# Antibody Fv variants against an odorant binding protein

The target is an odorant binding protein from Ditrysia.

Target sequence: MTEEELKAEFTKHVMKCLKTNPVEMAELTNLQKLIVPQRNDVKCLLACAYKSEGLMTQDGLYNLEHAYKVAELTKNGDEKRLENGKKMSDLCSEVNKQKVSDGEKGCERAGLMFKCGVENAPKFGFKL

Starting Fv, numbered sequentially along each chain: VH: QITLKESGPTLVKPTQTLTLTCTFSGFSLSTLFTEESWIRQPPGKALEWLASIVGGYFKVYNPSLKSRLTVTKDTSKNQVVLTMTNMDPVDTATYYCARIDYPWEYYWGQGTLVTVSS VL: DIQMTQSPSSLSTSVGDRVTITCRASQDISKYLAWYQQKPGKAPKLLIYDADNLDSGVASRFSGSGSGTDFTFTISSLQPEDVATYFCQQTLRVRRTFGQGTKLEIK

Predicted complex (target, then binder):
Amino acid sequence: MTEEELKAEFTKHVMKCLKTNPVEMAELTNLQKLIVPQRNDVKCLLACAYKSEGLMTQDGLYNLEHAYKVAELTKNGDEKRLENGKKMSDLCSEVNKQKVSDGEKGCERAGLMFKCGVENAPKFGFKL
Amino acid sequence: QITLKESGPTLVKPTQTLTLTCTFSGFSLSTLFTEESWIRQPPGKALEWLASIVGGYFKVYNPSLKSRLTVTKDTSKNQVVLTMTNMDPVDTATYYCARIDYPWEYYWGQGTLVTVSS
Amino acid sequence: DIQMTQSPSSLSTSVGDRVTITCRASQDISKYLAWYQQKPGKAPKLLIYDADNLDSGVASRFSGSGSGTDFTFTISSLQPEDVATYFCQQTLRVRRTFGQGTKLEIK
């Protein structure tokens, strides 16, 4: 699975989640530009998408096991790429240690997960 | 309501490049909430997905055909274009374009039969 | 690839009969399955999305159920206009994969 395919897969989950988590068009444009969302409705859209894709558990936590499966799917025969994917996943799993006020809803943690991905993916050689 | 129409040659020779155009009426292709796909059906056989454009930007291709396929979207013309190189008689099929307007509106074109023969 | 296995491959029955078609996915696809009707020389027509949601304007005699790997499509009372090929499609992945189809005929 290529990075382009992975982005397409996540975009499909976001678009499906718009039924239950409507947001303004400008906010969707900002997400495509990798601008970290400030609004709670956008964070809840991300939480829905992450839960639907599996990177967030149903109780609102970063799913490291799933992240490792994604790293395997995207290694494309490159074991160094797999190693870097797992390291990034380990780094971003630290969002589980941060206090959030919305519990299992996961909207605040979804914002933290998005921020971690945007800030760290290039450091591990991944294009967003 | 949106309508889709496939256009392009109906007969190509082996090794030639096929270019098919899907034209949309009734909606702008500039929306971010869409998925456009090319799907083919050989006579009497199952449907086979070829390529998609997701959210107006992300292109995904059938891995077995990826080296032969290019898909592009032109919002100013309301068109999505498929290019398939090195055609072979086994590529004879009806070619459909399809579109999803999220969350739930699905559209298919009528299809165009493309025959590949000498 | 997520493979879709559909059963039966063909079915011949009478007007008014209940029709059941099954589809099995090679891996868990949650509820992300669609059912289509295709008549000869025509494009596929969506009947059911997300396993059990009827598309707008589709007759209420059509229904779907299931989740995970096993899915069922039902016509409660077969009508003459329902003669077609029916197939499932997984919608979990952008890479679409389709069942091979079930040809439905009237005796």
């Amino acid at each position: 699975m290529t990075e382009e395919e992975l982005k397409a897969e996540f975009t499909k989950h976001v678009m499906k989640c718009l039924k239950t988590n409507p947001v303004e068009m400008a906010e969707l444009t900002n997400l495509q530009k990798l601008i970290v969302p400030q609004r709670n409705d956008v964070k809840c859209l991300l939480a829905c998408a992450y839960k639907s894709e599996g990177l967030m558990t149903q109780d609102g936590l970063y799913n490291l096991e799933h992240a490792y499966k994604v790293a395997e799917l995207t290694k494309n025969g490159d074991e160094k790429r797999l190693e870097n994917g797992k390291k990034m996943s380990d780094l971003c799993s630290e969002v589980n240690k941060q206090k959030v006020s919305d519990g299992e809803k996961g909207c605040e943690r979804a914002g933290l997960m998005f921020k971690c991905g945007v800030e760290n993916a290039p450091k591990f050689g991944f294009k967003l | 309501q949106i309508t889709l129409k496939e256009s392009g040659p109906t007969l190509v020779k082996p090794t030639q490049t096929l270019t098919l155009t899907c034209t949309f009426s009734g909606f702008s292709l500039s929306t971010l909430f869409t998925e456009e796909s090319w799907i083919r059906q050989p006579p009497g056989k199952a449907l086979e997905w070829l390529a998609s454009i997701v959210g107006g930007y992300f292109k995904v291709y059938n891995p077995s055909l990826k080296s032969r396929l290019t898909v592009t979207k032109d919002t100013s013309k309301n068109q999505v274009v498929l290019t398939m190189t090195n055609m072979d008689p086994v590529d004879t099929a009806t070619y459909y374009c399809a579109r999803i307007d999220y969350p739930w509106e699905y559209y298919w074109g009528q299809g165009t039969l493309v025959t590949v023969s000498s | 690839d997520i493979q879709m296995t559909q059963s039966p491959s063909s079915l011949s029955t009478s007007v008014g009969d209940r029709v059941t078609i099954t589809c099995r996915a090679s891996q868990d696809i949650s509820k992300y399955l669609a059912w289509y009707q295709q008549k000869p020389g025509k494009a596929p027509k969506l009947l059911i999305y997300d396993a059990d949601n009827l598309d707008s304007g589709v007759a209420s005699r059509f229904s779907g159920s299931g989740s995970g790997t096993d899915f069922t499509f039902t016509i409660s009372s077969l009508q003459p206009e329902d003669v077609a090929t029916y197939f499932c499609q997984q919608t979990l992945r952008v890479r679409r994969t389709f069942g091979q189809g079930t040809k439905l005929e009237i005796k």

All structures and binding effects described here are computed rather than measured.

## 1. Light-chain D50R

What does the charge reversal in light-chain D50R do? Predicted affinity decreases. D50 forms a salt bridge with target K16, whereas the arginine cannot be placed reliably. Trading an attraction to lysine for a positive charge is the likely cost, and D50 stays.

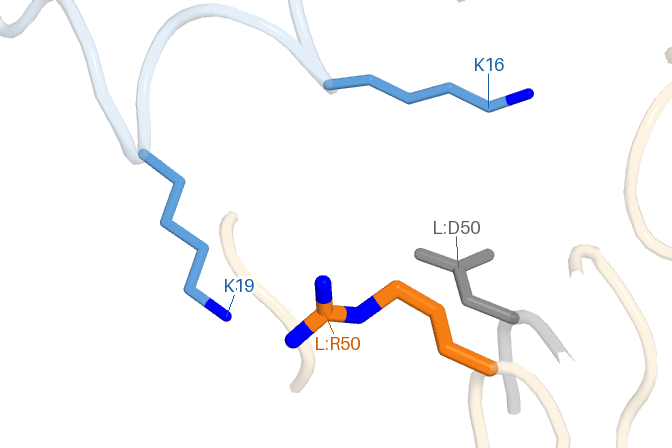
Light-chain D50R near target K16 and K19, with the old side chain gray, the new one orange and the target residues blue. Each close-up shows one of several predicted models, with close polar atoms joined by dashes; a bond that most other predictions lack is treated as absent in the text.

## 2. Heavy-chain Y57K

How does heavy-chain Y57K fare? Computed binding goes up sharply, making this the best design so far. The tyrosine rests against target Q32, while the lysine only grazes Q32 and E4. A positive charge near E4 may help, but the contacts do not explain so large a gain, especially as light-chain D50 loses its salt bridge.

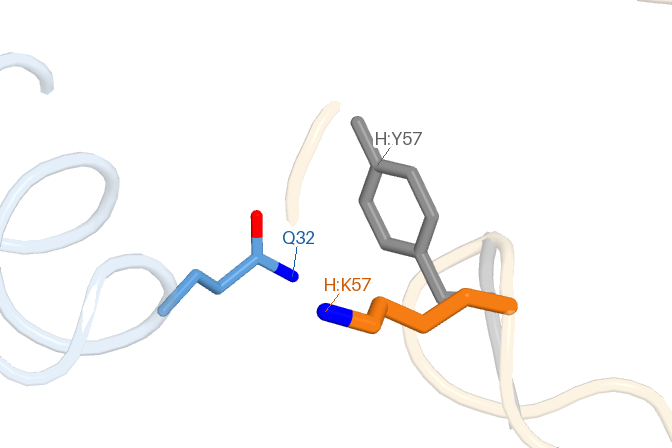
Heavy-chain Y57K beside target Q32.

## 3. Light-chain T91A/V94I

What follows from light-chain T91A/V94I? The pair is disfavored by the calculation and is dropped. I94 meets target A8, E9 and K12 as valine does, and the backbone hydrogen bond at position 91 shifts from target K16 to K12. Extra bulk or the missing hydroxyl could be responsible.

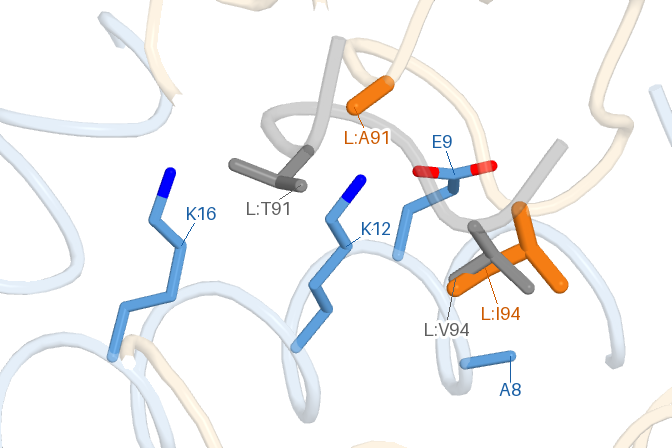
Light-chain T91A/V94I with target A8, E9, K12 and K16.

## 4. Heavy-chain F58E

Can an acid replace a ring, as in heavy-chain F58E? The substitution is expected to reduce affinity, so F58 remains. Both side chains lie against target E4, K7 and A8, but glutamate probably covers this stretch of helix less well and brings a like charge toward E4.

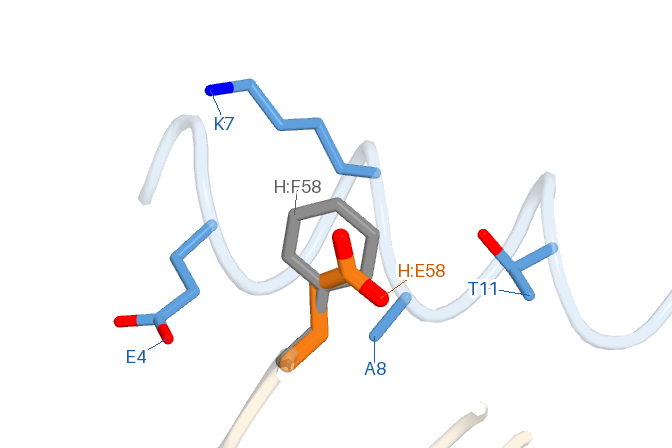
Heavy-chain F58E against target E4, K7, A8 and T11.

## 5. Heavy-chain E35Q/V54L

What about heavy-chain E35Q/V54L? Computed binding goes down steeply, and neither substitution is kept. E35 forms a salt bridge with target K12, whereas Q35 merely brushes M15. L54 adds K12 to valine's contacts with target A8 and T11, and heavy-chain Y102 loses its hydrogen bond to K12. Lost charge pairing and crowding around that lysine are both plausible causes.

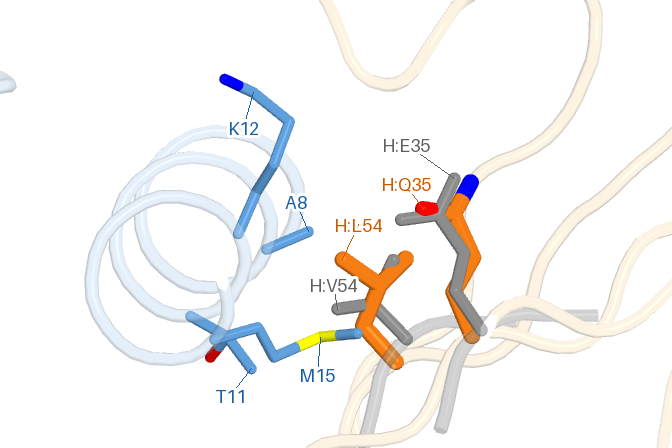
Heavy-chain E35Q/V54L with target A8, T11, K12 and M15.

## 6. Light-chain Y32E

Which way does light-chain Y32E move the prediction? Predicted affinity increases, and the substitution is carried forward. Glutamate lies along target K16 as tyrosine does, but also forms a salt bridge with it, which probably explains the gain. Light-chain L92 picks up a backbone hydrogen bond to the same lysine.

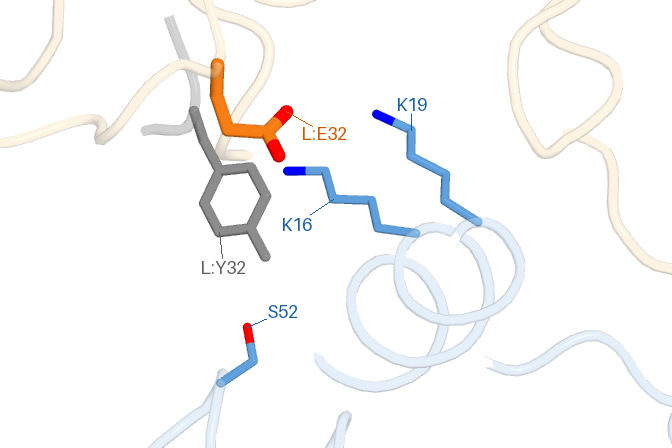
Light-chain Y32E near target K16, K19 and S52.

## 7. Heavy-chain F33T/E36D

What happens when heavy-chain F33T/E36D shrinks both side chains? The calculation favors this variant, now the best design so far. F33 touches target T11, M15 and L28, while T33 sits against L18. Position 36 has no lasting target contact with either acid, though an indirect effect is possible, so the credit cannot be assigned. The gain comes despite heavy-chain E35 losing its salt bridge to target K12.

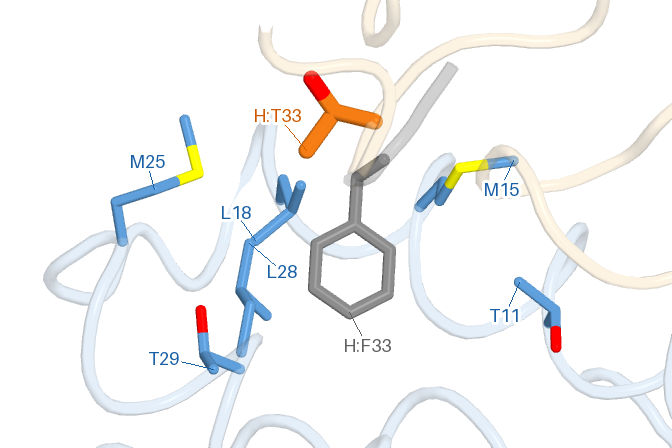
Heavy-chain F33T among target T11, M15, L18, M25, L28 and T29.

## 8. Heavy-chain L32Q

Does the added polarity of heavy-chain L32Q matter? Computed binding is about the same, and L32 stays. Leucine contacts target M25 and T29; glutamine hydrogen-bonds to T29 and the M25 backbone and reaches target Q32. Meanwhile heavy-chain G55 and K57 lose their contacts with target Q32, so gains and losses may cancel.

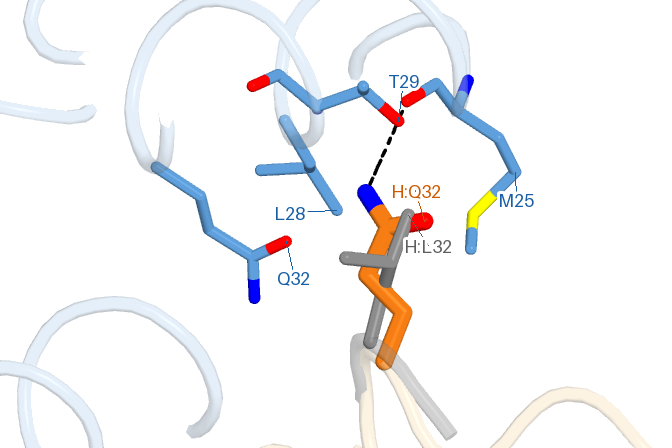
Heavy-chain L32Q with target M25, L28, T29 and Q32.

## 9. Heavy-chain T33N/G55T

Where does heavy-chain T33N/G55T lead? Predicted affinity decreases, and the pair is set aside. Both new side chains settle against target M15, giving up T33's contact with target L18 and G55's backbone hydrogen bond to target Q32. Either loss could matter, as could glycine's backbone flexibility.

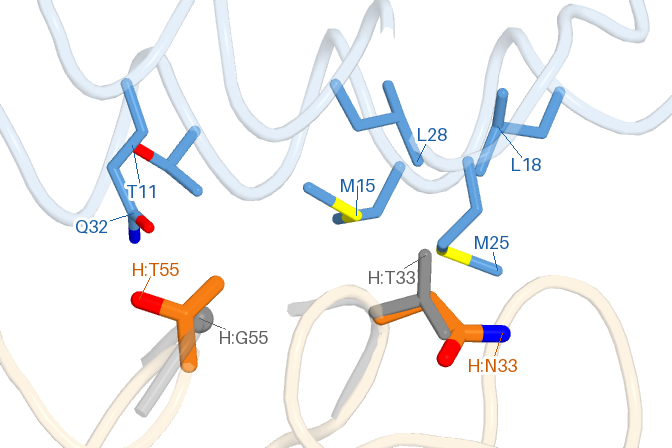
Heavy-chain T33N/G55T near target M15, L18 and Q32.

## 10. Heavy-chain Y61N/W104A

What comes of removing aromatic rings with heavy-chain Y61N/W104A? Predicted affinity hardly changes, and the variant is not adopted. Position 61 only skims target E5 either way. Alanine gives up tryptophan's contact with target K19, suggesting that the large ring contributes little there.

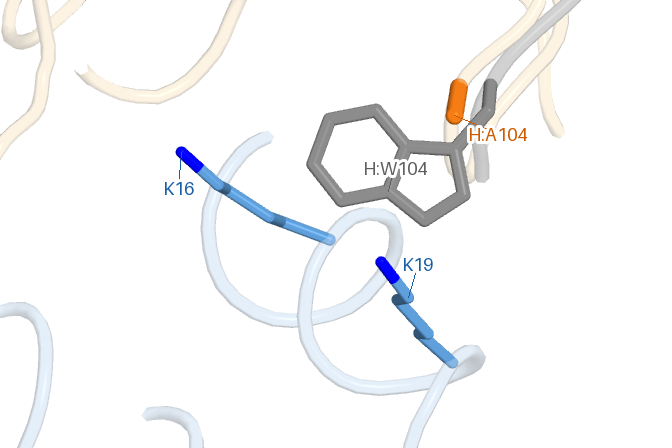
Heavy-chain W104A near target K16 and K19.

## 11. Heavy-chain F58Y/Y61I

And heavy-chain F58Y/Y61I? The calculation shows no clear preference, so the best design so far stands. Y58 keeps phenylalanine's contacts with target E4, K7 and A8, while I61 loses a marginal touch on target E5. Alongside F58E, this suggests that position 58 suits an aromatic ring, with or without a hydroxyl.

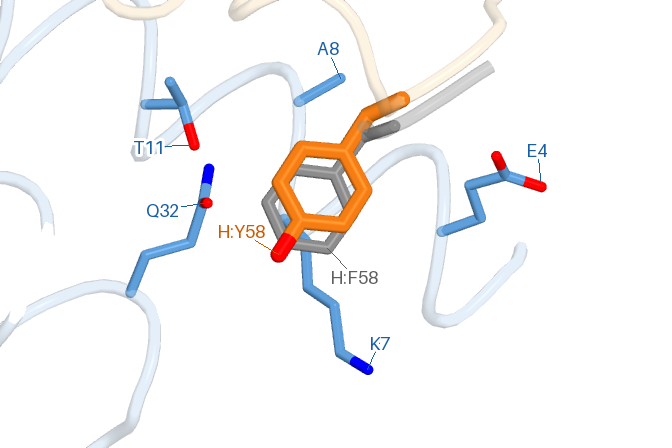
Heavy-chain F58Y with target E4, K7, A8, T11 and Q32.

## 12. Heavy-chain W104D/light-chain L92Y

How does heavy-chain W104D/light-chain L92Y compare? It is expected to enhance affinity, and both substitutions are kept. D104 replaces tryptophan's packing against target K19 with a salt bridge, and Y92 retains the backbone hydrogen bond to target K12. Salt bridges also appear from light-chain E32 to target K12 and light-chain R95 to target E5, although light-chain R96 brings a like charge near K12. Better charge pairing is a plausible reason, but neither substitution is tested alone.

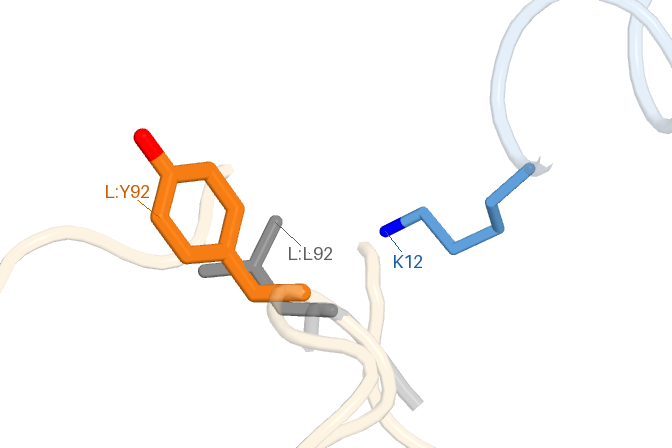
Light-chain L92Y beside target K12.

## 13. Light-chain R93H

What is the effect of light-chain R93H? Computed binding stays roughly level, and R93 remains. Histidine keeps the contact with target E9 but not M1. Heavy-chain D104 also loses its salt bridge to target K19, a caution against giving that bridge too much weight.

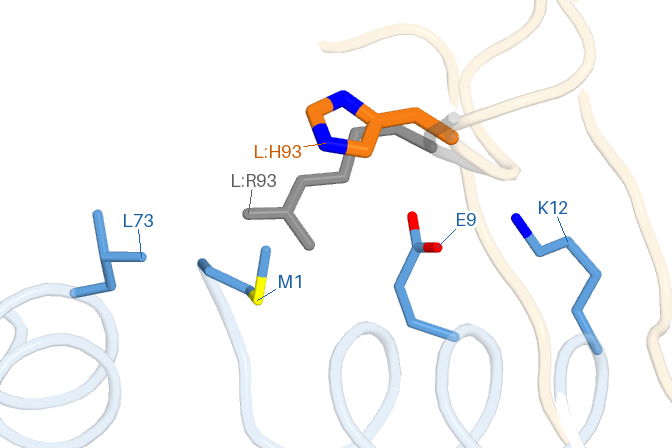
Light-chain R93H with target M1, E9, K12 and L73.

## 14. Heavy-chain K57H

Does heavy-chain K57H shift the balance? Predicted affinity is essentially unchanged, so K57 stays. Lysine now rests on target Q32, whereas histidine scarcely reaches Q32 or E4, and heavy-chain G55 loses its hydrogen bond to that glutamine. A full positive charge therefore seems unnecessary here, and the Y57K gain may owe more to removing tyrosine.

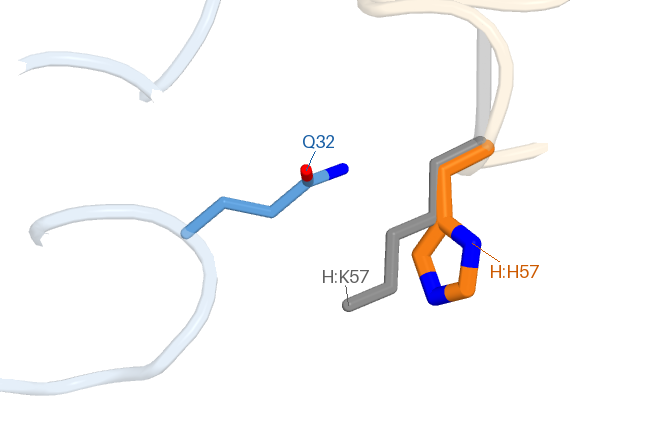
Heavy-chain K57H beside target Q32.

## 15. Heavy-chain T34F

What does the extra bulk of heavy-chain T34F bring? Little change in affinity is expected, and T34 is retained. Either side chain makes only glancing contact with target M15. Heavy-chain S30 gains a contact with target M25 as heavy-chain T33 loses target L18, perhaps an even trade.

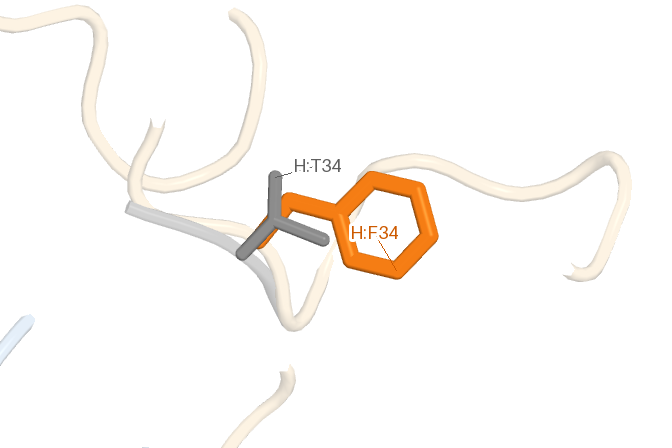
Heavy-chain T34F, with no target residue near enough to be drawn.

## What the predictions favor

The best design overall is variant 12, carrying heavy-chain F33T/E36D/Y57K/W104D and light-chain Y32E/L92Y. Its predicted affinity is far above that of the start, and its interface is modelled with confidence.

Final sequence: VH: QITLKESGPTLVKPTQTLTLTCTFSGFSLSTLTTEDSWIRQPPGKALEWLASIVGGKFKVYNPSLKSRLTVTKDTSKNQVVLTMTNMDPVDTATYYCARIDYPDEYYWGQGTLVTVSS VL: DIQMTQSPSSLSTSVGDRVTITCRASQDISKELAWYQQKPGKAPKLLIYDADNLDSGVASRFSGSGSGTDFTFTISSLQPEDVATYFCQQTYRVRRTFGQGTKLEIK

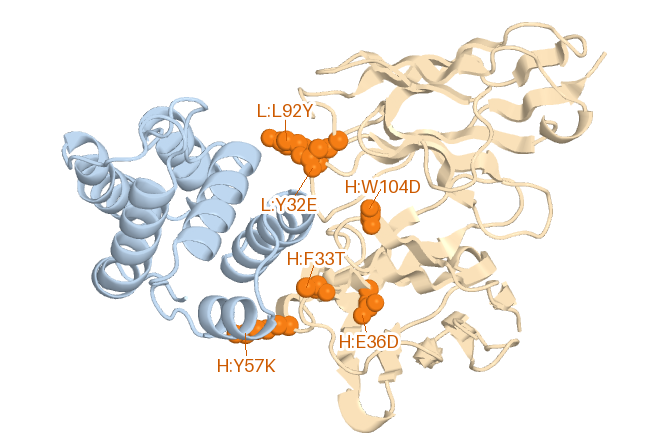
The final complex, with the target pale blue, the binder pale orange and the side chains that differ from the start as orange spheres.

The predictions favor acids facing the target's helical row of lysines, K12, K16 and K19, supplied by light-chain E32 and D50 and, less certainly, heavy-chain D104. Nonpolar surface accompanies them: an aromatic ring at heavy-chain 58 covers target E4, K7 and A8, heavy-chain V54 and light-chain V94 meet target A8, and heavy-chain Y102 spans target K12, M15 and K16. At heavy-chain 57, lysine is preferred to tyrosine, and histidine does about as well as lysine. Threonine at heavy-chain 33 is favored together with D36.

The calculations argue against arginine at light-chain 50 and glutamate at heavy-chain 58. They also disfavor, as pairs, light-chain T91A/V94I, heavy-chain T33N/G55T and above all heavy-chain E35Q/V54L, which removes an acid and adds bulk beside target K12.